Student: The site has a phenylalanine on a helix, among methionines and valines. The target is a Crp/Fnr family transcriptional regulator from a Gammaproteobacteria bacterium: MSVNNSNKLKSSADLVELYEAMDDERKRSLCDFSDFLYAKADPISKEIPVPEDIVRPETETVVGAVKRLKTKYHMVESMSVFSAASALMTDHMVKGRDVIEVIDEMEVLFDDAYDELVQENK

The starting design is an 88-residue minibinder: MSEEKRRWLKRRLDRLVDEYEGREPFSREEAREIRRELSRIMRQIGVSPEKEREIREYYDALGLLQPEGEPTSRSLRQIVKVLKELIE

Co-folded model of the target and the binder:
């Protein structure tokens, strides 16, 4: 930290820019240190828990489904799904959409958010 | 419900959002006032206590309510959107 004062680095794009500006010796040193850090740290993909193995009941309320899916996909942040989840709430409460269809879409919503989370950390 | 009443309720919902936007964390008194106002508006729309409870439980299950059951500014906006659709 103190030797290279990386306080200006805020994104992977910043890091790439610095790398491209380095001579070959510095590039190799950075790669070697990165390999070292990666080998000591758990990979980001290892830090993402798999969804819990929770069985969907044959009968379920919309609220019950949300509770189950939040537990199953506990690693998914509520902010990533909240707009779509609110739209599903509107469909259920205002438009009277079928509970099973709403829950089916909620399942897809959480699974897609999980897949995106895993993808972003590759 | 009359068109005038609908417009009045929608403006009241918008004022509620505007008043509390960016003022988190809410005091206990602010939290109670927000909940009280939402409940009052829901009653005027004809939302049953059961439906009100379902809406609250839904957002609580999503983790979008603070510990005392009050909404965040973001979840308040979403609850207001649902209520506006119910007014329609």
């Amino acid at each position: 930290m103190s030797v290279n004062n990386s306080n200006k680095l805020k994104s992977s794009a910043d890091l790439v820019e610095l790398y491209e500006a380095m001579d070959d010796e510095r590039k190799r040193s950075l790669c070697d240190f990165s390999d070292f850090l990666y080998a000591k740290a758990d990979p980001i993909s290892k830090e993402i828990p798999v969804p819990e193995d929770i069985v969907r009941p044959e009968t379920e309320t919309v609220v019950g489904a949300v509770k189950r899916l939040k537990t199953k996909y506990h690693m998914v942040e509520s902010m990533s799904v909240f707009s779509a989840a609110s739209a599903l709430m509107t469909d259920h409460m205002v438009k009277g959409r079928d509970v099973i269809e709403v829950i089916d879409e909620m399942e897809v919503l959480f699974d897609d958010a999980y897949d995106e989370l895993v993808q972003e950390n590759k | 419900m009359s068109e005038e009443k609908r417009r009045w309720l929608k403006r009241r919902l918008d004022r509620l959002v505007d008043e509390y936007e960016g003022r988190e964390p809410f005091s206990r008194e602010e939290a109670r006032e927000i909940r009280r106002e939402l409940s009052r508006i829901m009653r005027q729309i004809g939302v049953s206590p059961e439906k009100e409870r379902e809406i609250r439980e839904y957002y609580d299950a999503l983790g979008l309510l603070q510990p005392e059951g009050e909404p965040t500014s973001r979840s308040l906006r979403q609850i207001v959107k649902v209520l506006k659709e119910l007014i329609e």

How does it meet that phenylalanine?

Tutor: Binder helices 3 and 4 flank it, target F82, and extend along the surface to target M93 and V94. All structures and binding effects here are computed predictions, not laboratory measurements. Each mutant is compared with the reference, the best design so far, and mutations always refer to the binder.

Student: Take I55->W with L62->H in helix 3. I55 touches target M93, while L62 touches target V66 and A85 and hydrogen-bonds through its backbone to target S78.

Tutor: Predicted affinity falls, and no reliable pose emerges. Tryptophan may be too bulky, or histidine too polar for these greasy neighbours.

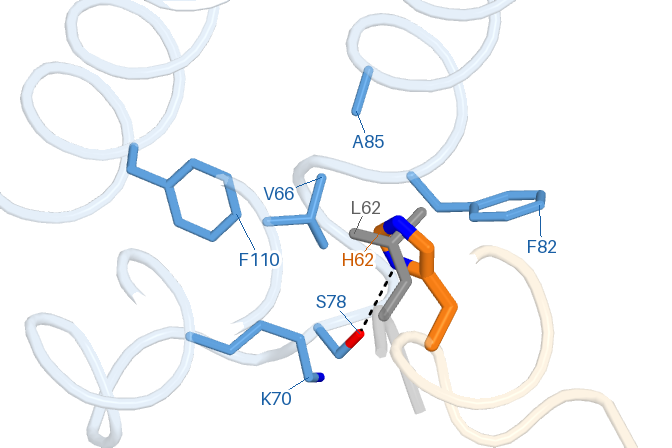
L62->H near target V66, S78 and A85, with the old side chain gray, the new one orange and target residues blue. In every panel, a dashed line is a polar contact in that particular model; the text goes by what most predictions agree on, which may be fewer bonds.

Student: What about Y58->Q with E68->D? Y58 lies against target V62, V66, A85, M89 and M106 and hydrogen-bonds to the A85 backbone. E68, in a loop, has no lasting contact.

Tutor: Predicted affinity is far lower, with no dependable placement. Glutamine's flexible, polar amide probably suits that hydrophobic patch poorly, though the loop mutation could contribute.

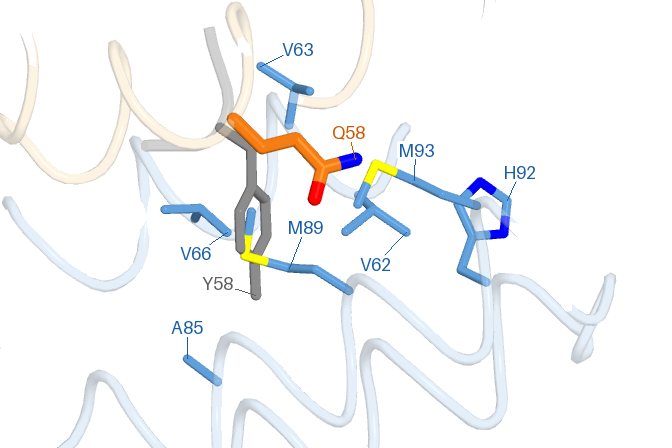
Y58->Q among target V62, V66, A85 and M89.

Student: And V82->L alone? This helix 4 valine only grazes target M89, T90 and V94.

Tutor: Predicted affinity rises, making this the reference. Leucine settles against target M89 and V94, presumably because its extra reach closes a gap.

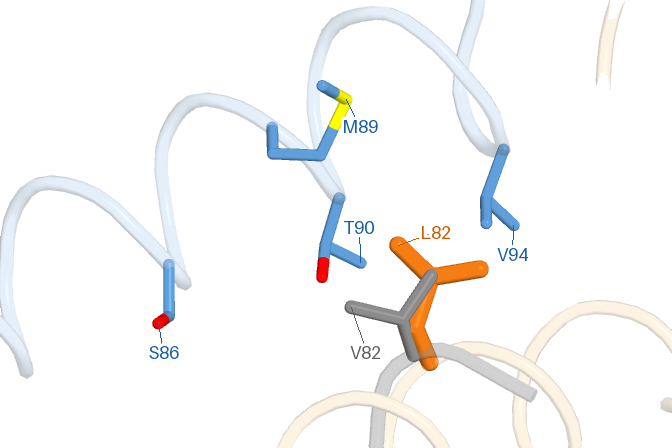
V82->L beside target M89, T90 and V94.

Student: Consider E54->R with L64->R. E54 hydrogen-bonds to target H92 and touches M93, and L64 touches target F82.

Tutor: The predicted effect is strongly negative, and the pose becomes uncertain. Two long, positively charged side chains may be hard to accommodate beside nonpolar surface.

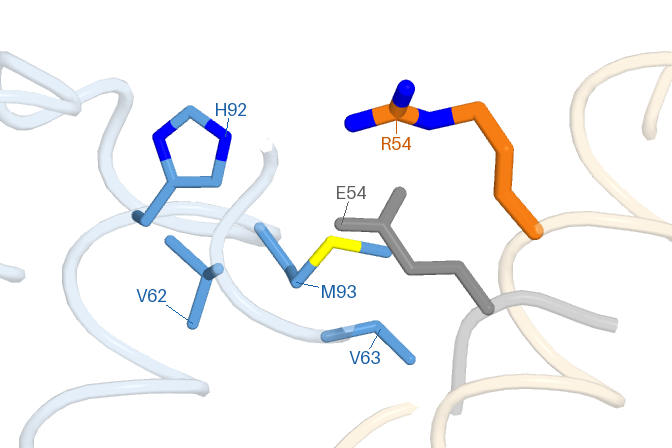
E54->R near target H92 and M93.

Student: How about R74->L with E85->H in helix 4? R74 rests on target M79 and F82, and E85 on target T90 and V94.

Tutor: Predicted affinity is essentially unchanged, so the reference stays. L74 keeps both partners, H85 keeps V94, and binder L82 adds target M93. Arginine's hydrocarbon stem may be what serves here, which leucine can imitate.

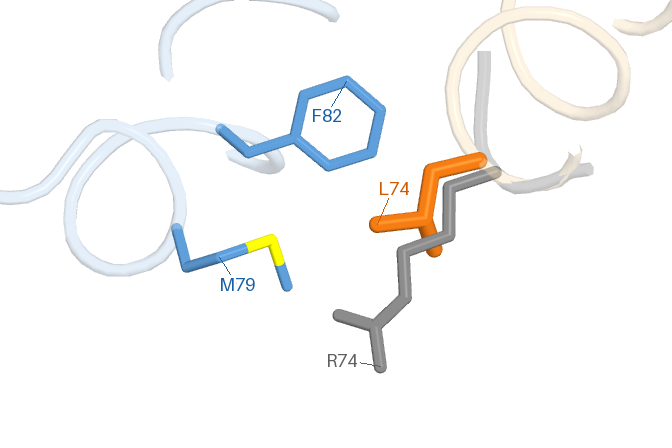
R74->L beside target M79 and F82.

Student: What of R11->E in helix 1 with Q66->E in the loop? Neither old residue has a steady target contact.

Tutor: This is a better predicted binder, and both mutations carry forward. E11 stays out of contact, while E66 brushes target M79 and F82. The pose shifts: binder K51 hydrogen-bonds to the target M93 backbone, L62 gains target F82 and S86, and Y58 leaves target V66 and A85. The new seating may explain the gain, but neither mutation can claim it alone.

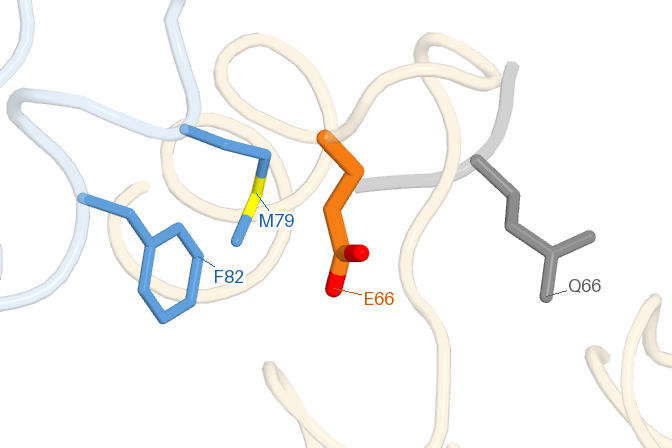
Q66->E near target M79 and F82, with the old binder laid onto the new pose.

Student: Next is I55->M with L65->A. I55 touches target M93, and L65, also in helix 3, now touches target V66, S78 and F82.

Tutor: Predicted affinity falls sharply. M55 still reaches M93, but A65 loses steady contact and the binder shifts. Lost hydrophobic bulk at 65 is a plausible cause, though not an isolated one.

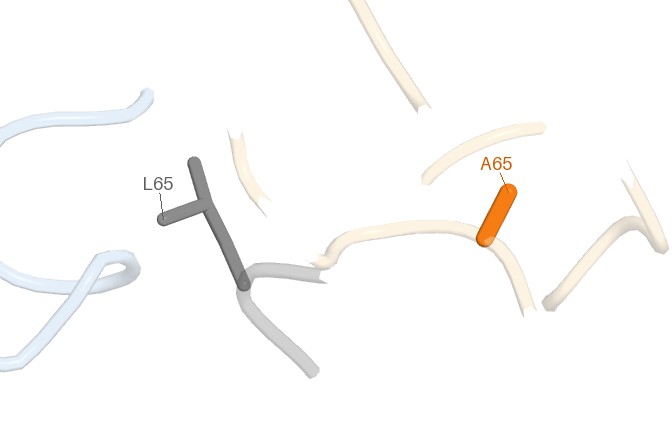
L65->A, with the old binder laid onto the new pose and no target residue close enough to draw.

Student: Suppose we combine K51->A, I55->L and E57->K. K51 bonds to the target M93 backbone, I55 touches M93, and E57 touches target V63.

Tutor: That is a much poorer predicted binder, without a trustworthy pose. Alanine cannot make lysine's side-chain hydrogen bond, but the altered shape at 55 or reversed charge at 57 could matter too.

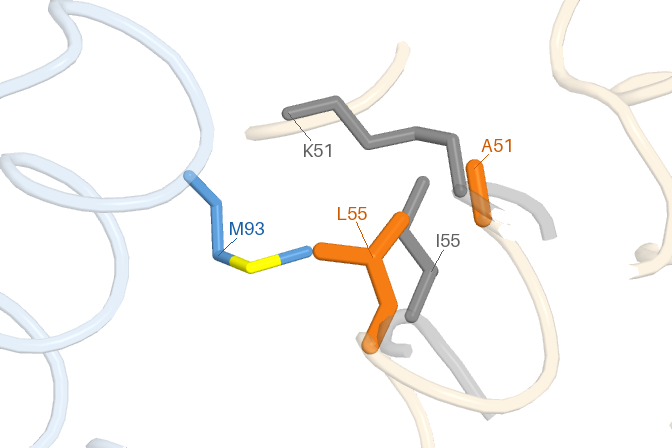
K51->A and I55->L near target M93, with the mutant laid onto the earlier design's pose.

Student: And E54->L with S75->Y? E54 leans on target M93, and S75, in helix 4, skims target F82.

Tutor: Predicted affinity is much lower. L54 only grazes target V63 and M89, and Y75 finds no steady partner. Binder Y58 returns to target V66 and A85, while K51 loses its hydrogen bond and L62 leaves target F82 and S86. The added bulk may unseat the binder.

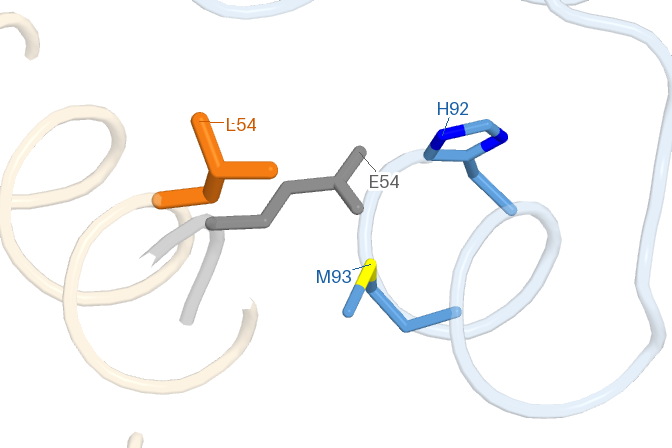
E54->L near target H92 and M93.

Student: What happens with R40->K, I55->V and E66->D? R40, in helix 2, has no stable contact, I55 meets target M93, and E66 brushes target M79 and F82.

Tutor: The predicted effect is negative. K40 remains out of contact, V55 just skims target M89 and M93, and D66 loses its partners. The pose slips back in the same way, perhaps because the shorter side chains at 55 and 66 lack reach.

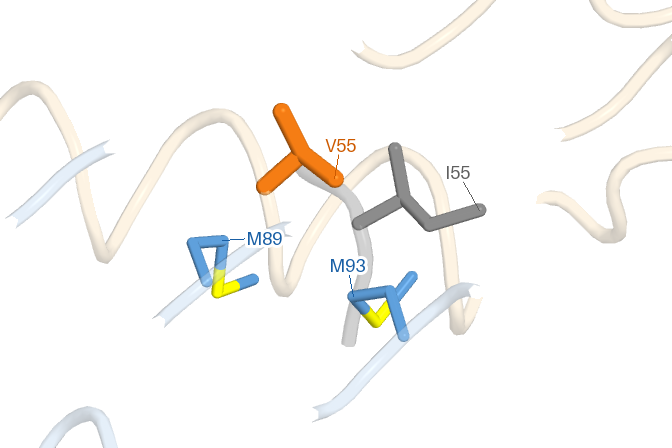
I55->V beside target M89 and M93.

Student: Then P67->V with S75->V? P67 sits in the loop against target M79, and S75 lightly touches target F82.

Tutor: Predicted affinity falls a long way. V75 does rest on F82, but V67 loses M79 and binder L65 leaves F82. Proline's rigid ring may hold the loop in a useful shape.

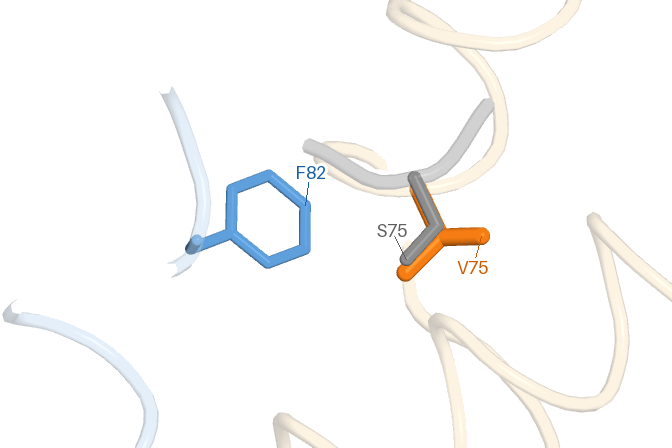
S75->V beside target F82.

Student: How does L62->V with L65->N fare? L62 contacts target F82, S86 and M89, and L65 contacts target V66, S78 and F82.

Tutor: It is a far poorer predicted binder. The pose moves, V62 keeps only F82, and N65 has no steady contact. A shorter side chain and a polar one probably cover this largely hydrophobic surface badly.

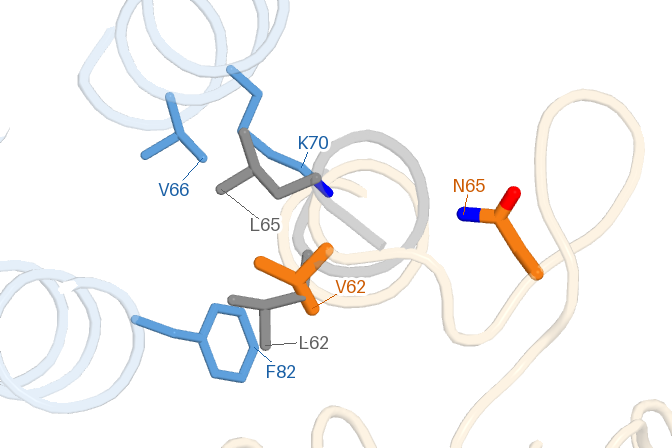
L62->V and L65->N near target V66, K70 and F82, with the old binder laid onto the new pose.

Student: Take L62->I, L64->I and R74->K. L62 has those same partners, L64 now touches target K67, and R74 touches target M79 and F82.

Tutor: The predicted effect is heavily negative. Most contacts survive, although I62 loses target S86, as does the hydrogen bond from binder Q78. That hardly explains so large a drop. Isoleucine branches next to the backbone, which might strain helix 3.

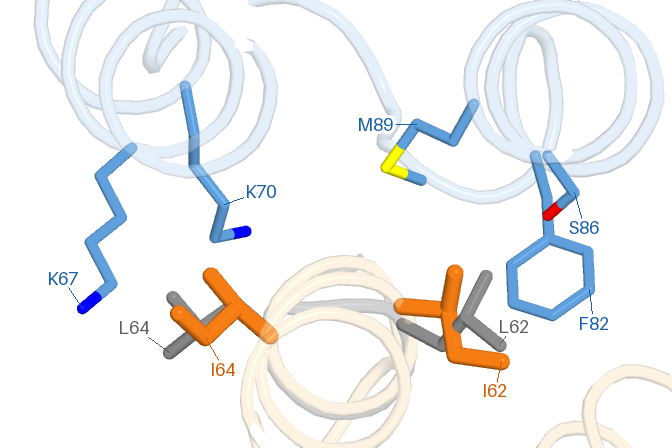
L62->I and L64->I among target K67, F82, S86 and M89.

Student: What about L65->M with L82->I? L65 lies on target V66, S78 and F82, and L82 on target T90, M93 and V94.

Tutor: Predicted affinity holds about level, and the reference stands. M65 loses steady contact, I82 moves to target M89, and the shifted pose returns binder Y58 to target V66 and A85. So losing the contacts at 65 is not always costly. The contacts don't explain why this mutant copes.

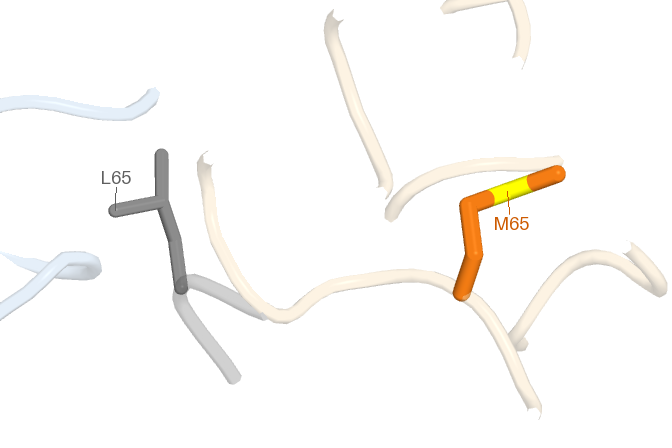
L65->M, with the old binder laid onto the new pose and no target residue near enough to draw.

Student: And D18->R, where the helix 1 aspartate makes no steady target contact?

Tutor: The predicted effect is about neutral, and the mutation is not kept. Arginine makes none either, so the charge probably matters little there.

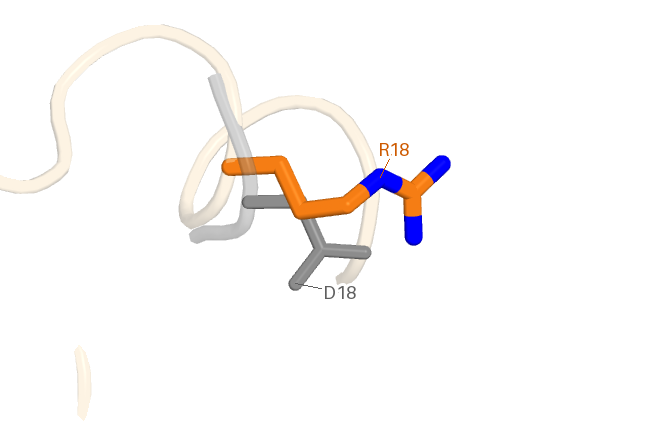
D18->R, with no target residue close enough to draw.

Student: Consider F26->L, L62->M and L64->M. F26 is a loop residue off the interface, L62 touches target F82, S86 and M89, and L64 touches target K67.

Tutor: Predicted affinity is higher, and this becomes the reference. L26 stays away. In a shifted pose, M62 meets target V66, K70 and F82, with a backbone hydrogen bond to target S78. M64 meets target S78, M79 and F82, while binder L65 loses its contacts. Flexible, unbranched methionines may mould themselves around the phenylalanine, though the credit belongs to the set.

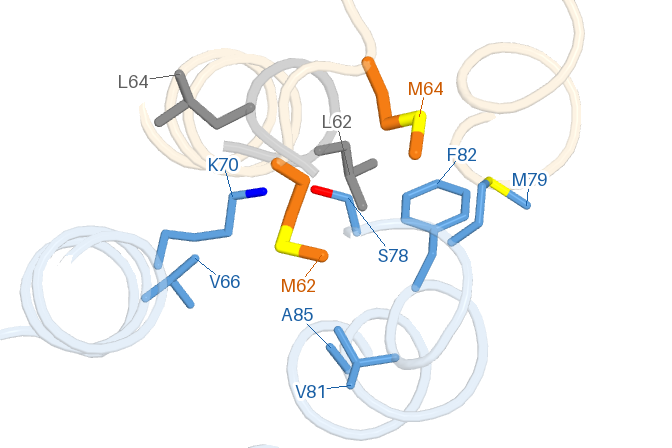
L62->M and L64->M among target V66, K70, S78, M79 and F82.

Student: What of Y58->T with G63->I in helix 3? Y58 now touches target V66, S86 and M89 and hydrogen-bonds to S86. G63 has no lasting contact.

Tutor: Predicted affinity rises, giving a new reference with both mutations. The binder shifts again: T58 touches target M89 and M93, A61 gains target V63 and M89, and M62 gains target S86. I63 has no steady contact, but replacing glycine may stiffen the helix. The ring at 58 is evidently dispensable here. Unlike glutamine, threonine is compact and offers a methyl group, which may suit the methionines.

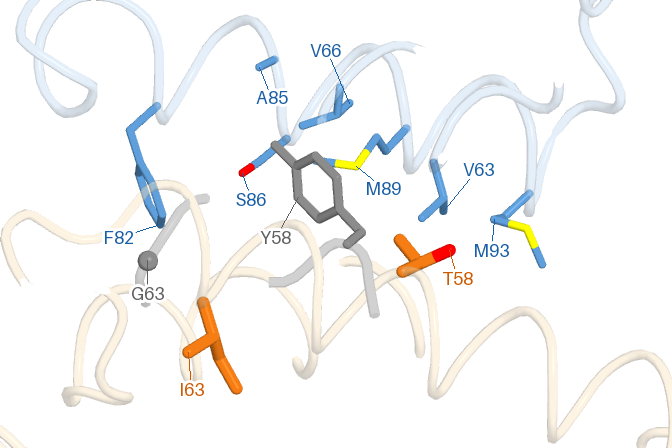
Y58->T and G63->I with target V63, S86, M89 and M93.

Student: And M64->W with P67->M? M64 now rests on target V66, K67 and K70, and P67 on target M79.

Tutor: Predicted affinity falls steeply. W64 keeps the lysines but loses V66, and M67 loses M79. The rigid tryptophan may fit poorly, or the loop may again miss its proline.

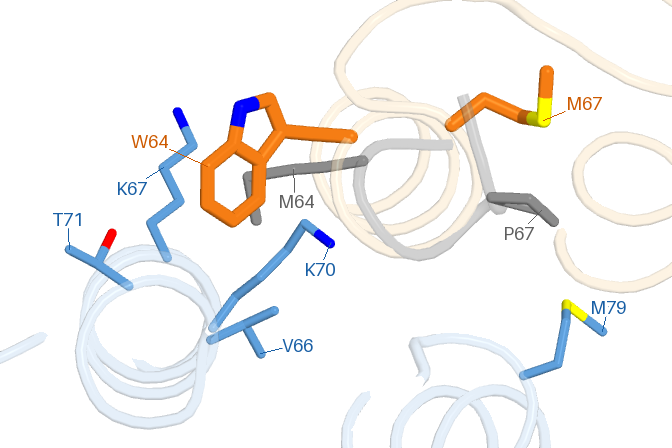
M64->W and P67->M near target V66, K67, K70 and M79.

Student: Which design is best overall?

Tutor: The one carrying R11->E, F26->L, Y58->T, L62->M, G63->I, L64->M, Q66->E and V82->L. Its predicted affinity is far higher than the starting design's, and its modelled interface is confident. Its sequence is: MSEEKRRWLKERLDRLVDEYEGREPLSREEAREIRRELSRIMRQIGVSPEKEREIRETYDAMIMLEPEGEPTSRSLRQIVKLLKELIE

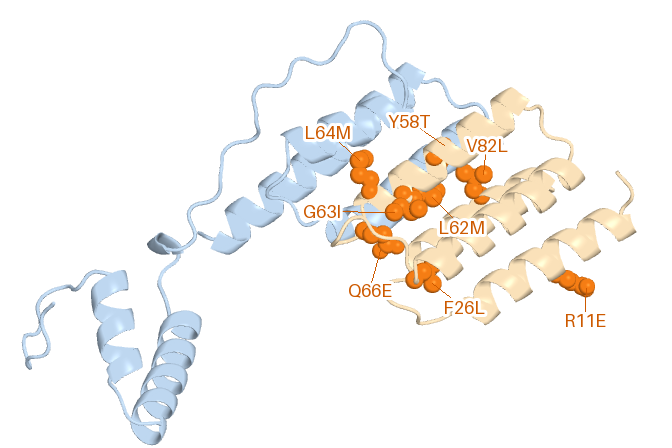
The final complex, with the target pale blue, the binder pale orange and side chains that differ from the start as orange spheres.

Student: So what does this target want from a binder?

Tutor: The predictions favor mostly nonpolar coverage of two patches. Around target F82, M79 and V66, they favor flexible methionines at binder 62 and 64, leucine or methionine at 65, proline at 67, and a hydrocarbon stretch at 74, from arginine or leucine. Binder Q78 adds contact with target F82 and S86.

Around target M89, M93 and V94, they favor leucine over valine at binder 82, the clearest single gain. Compact T58, paired with I63, and small A61 fit alongside, with K51 bonding to the M93 backbone and E54, E85 and L86 completing the edge.

They disfavor mutants with polar or early-branching side chains at 62, alanine or asparagine at 65, arginine, isoleucine or tryptophan at 64, or replacements for E54, I55, P67 or S75. Those mutations all come in combinations, so each warning is an inference about predicted binding.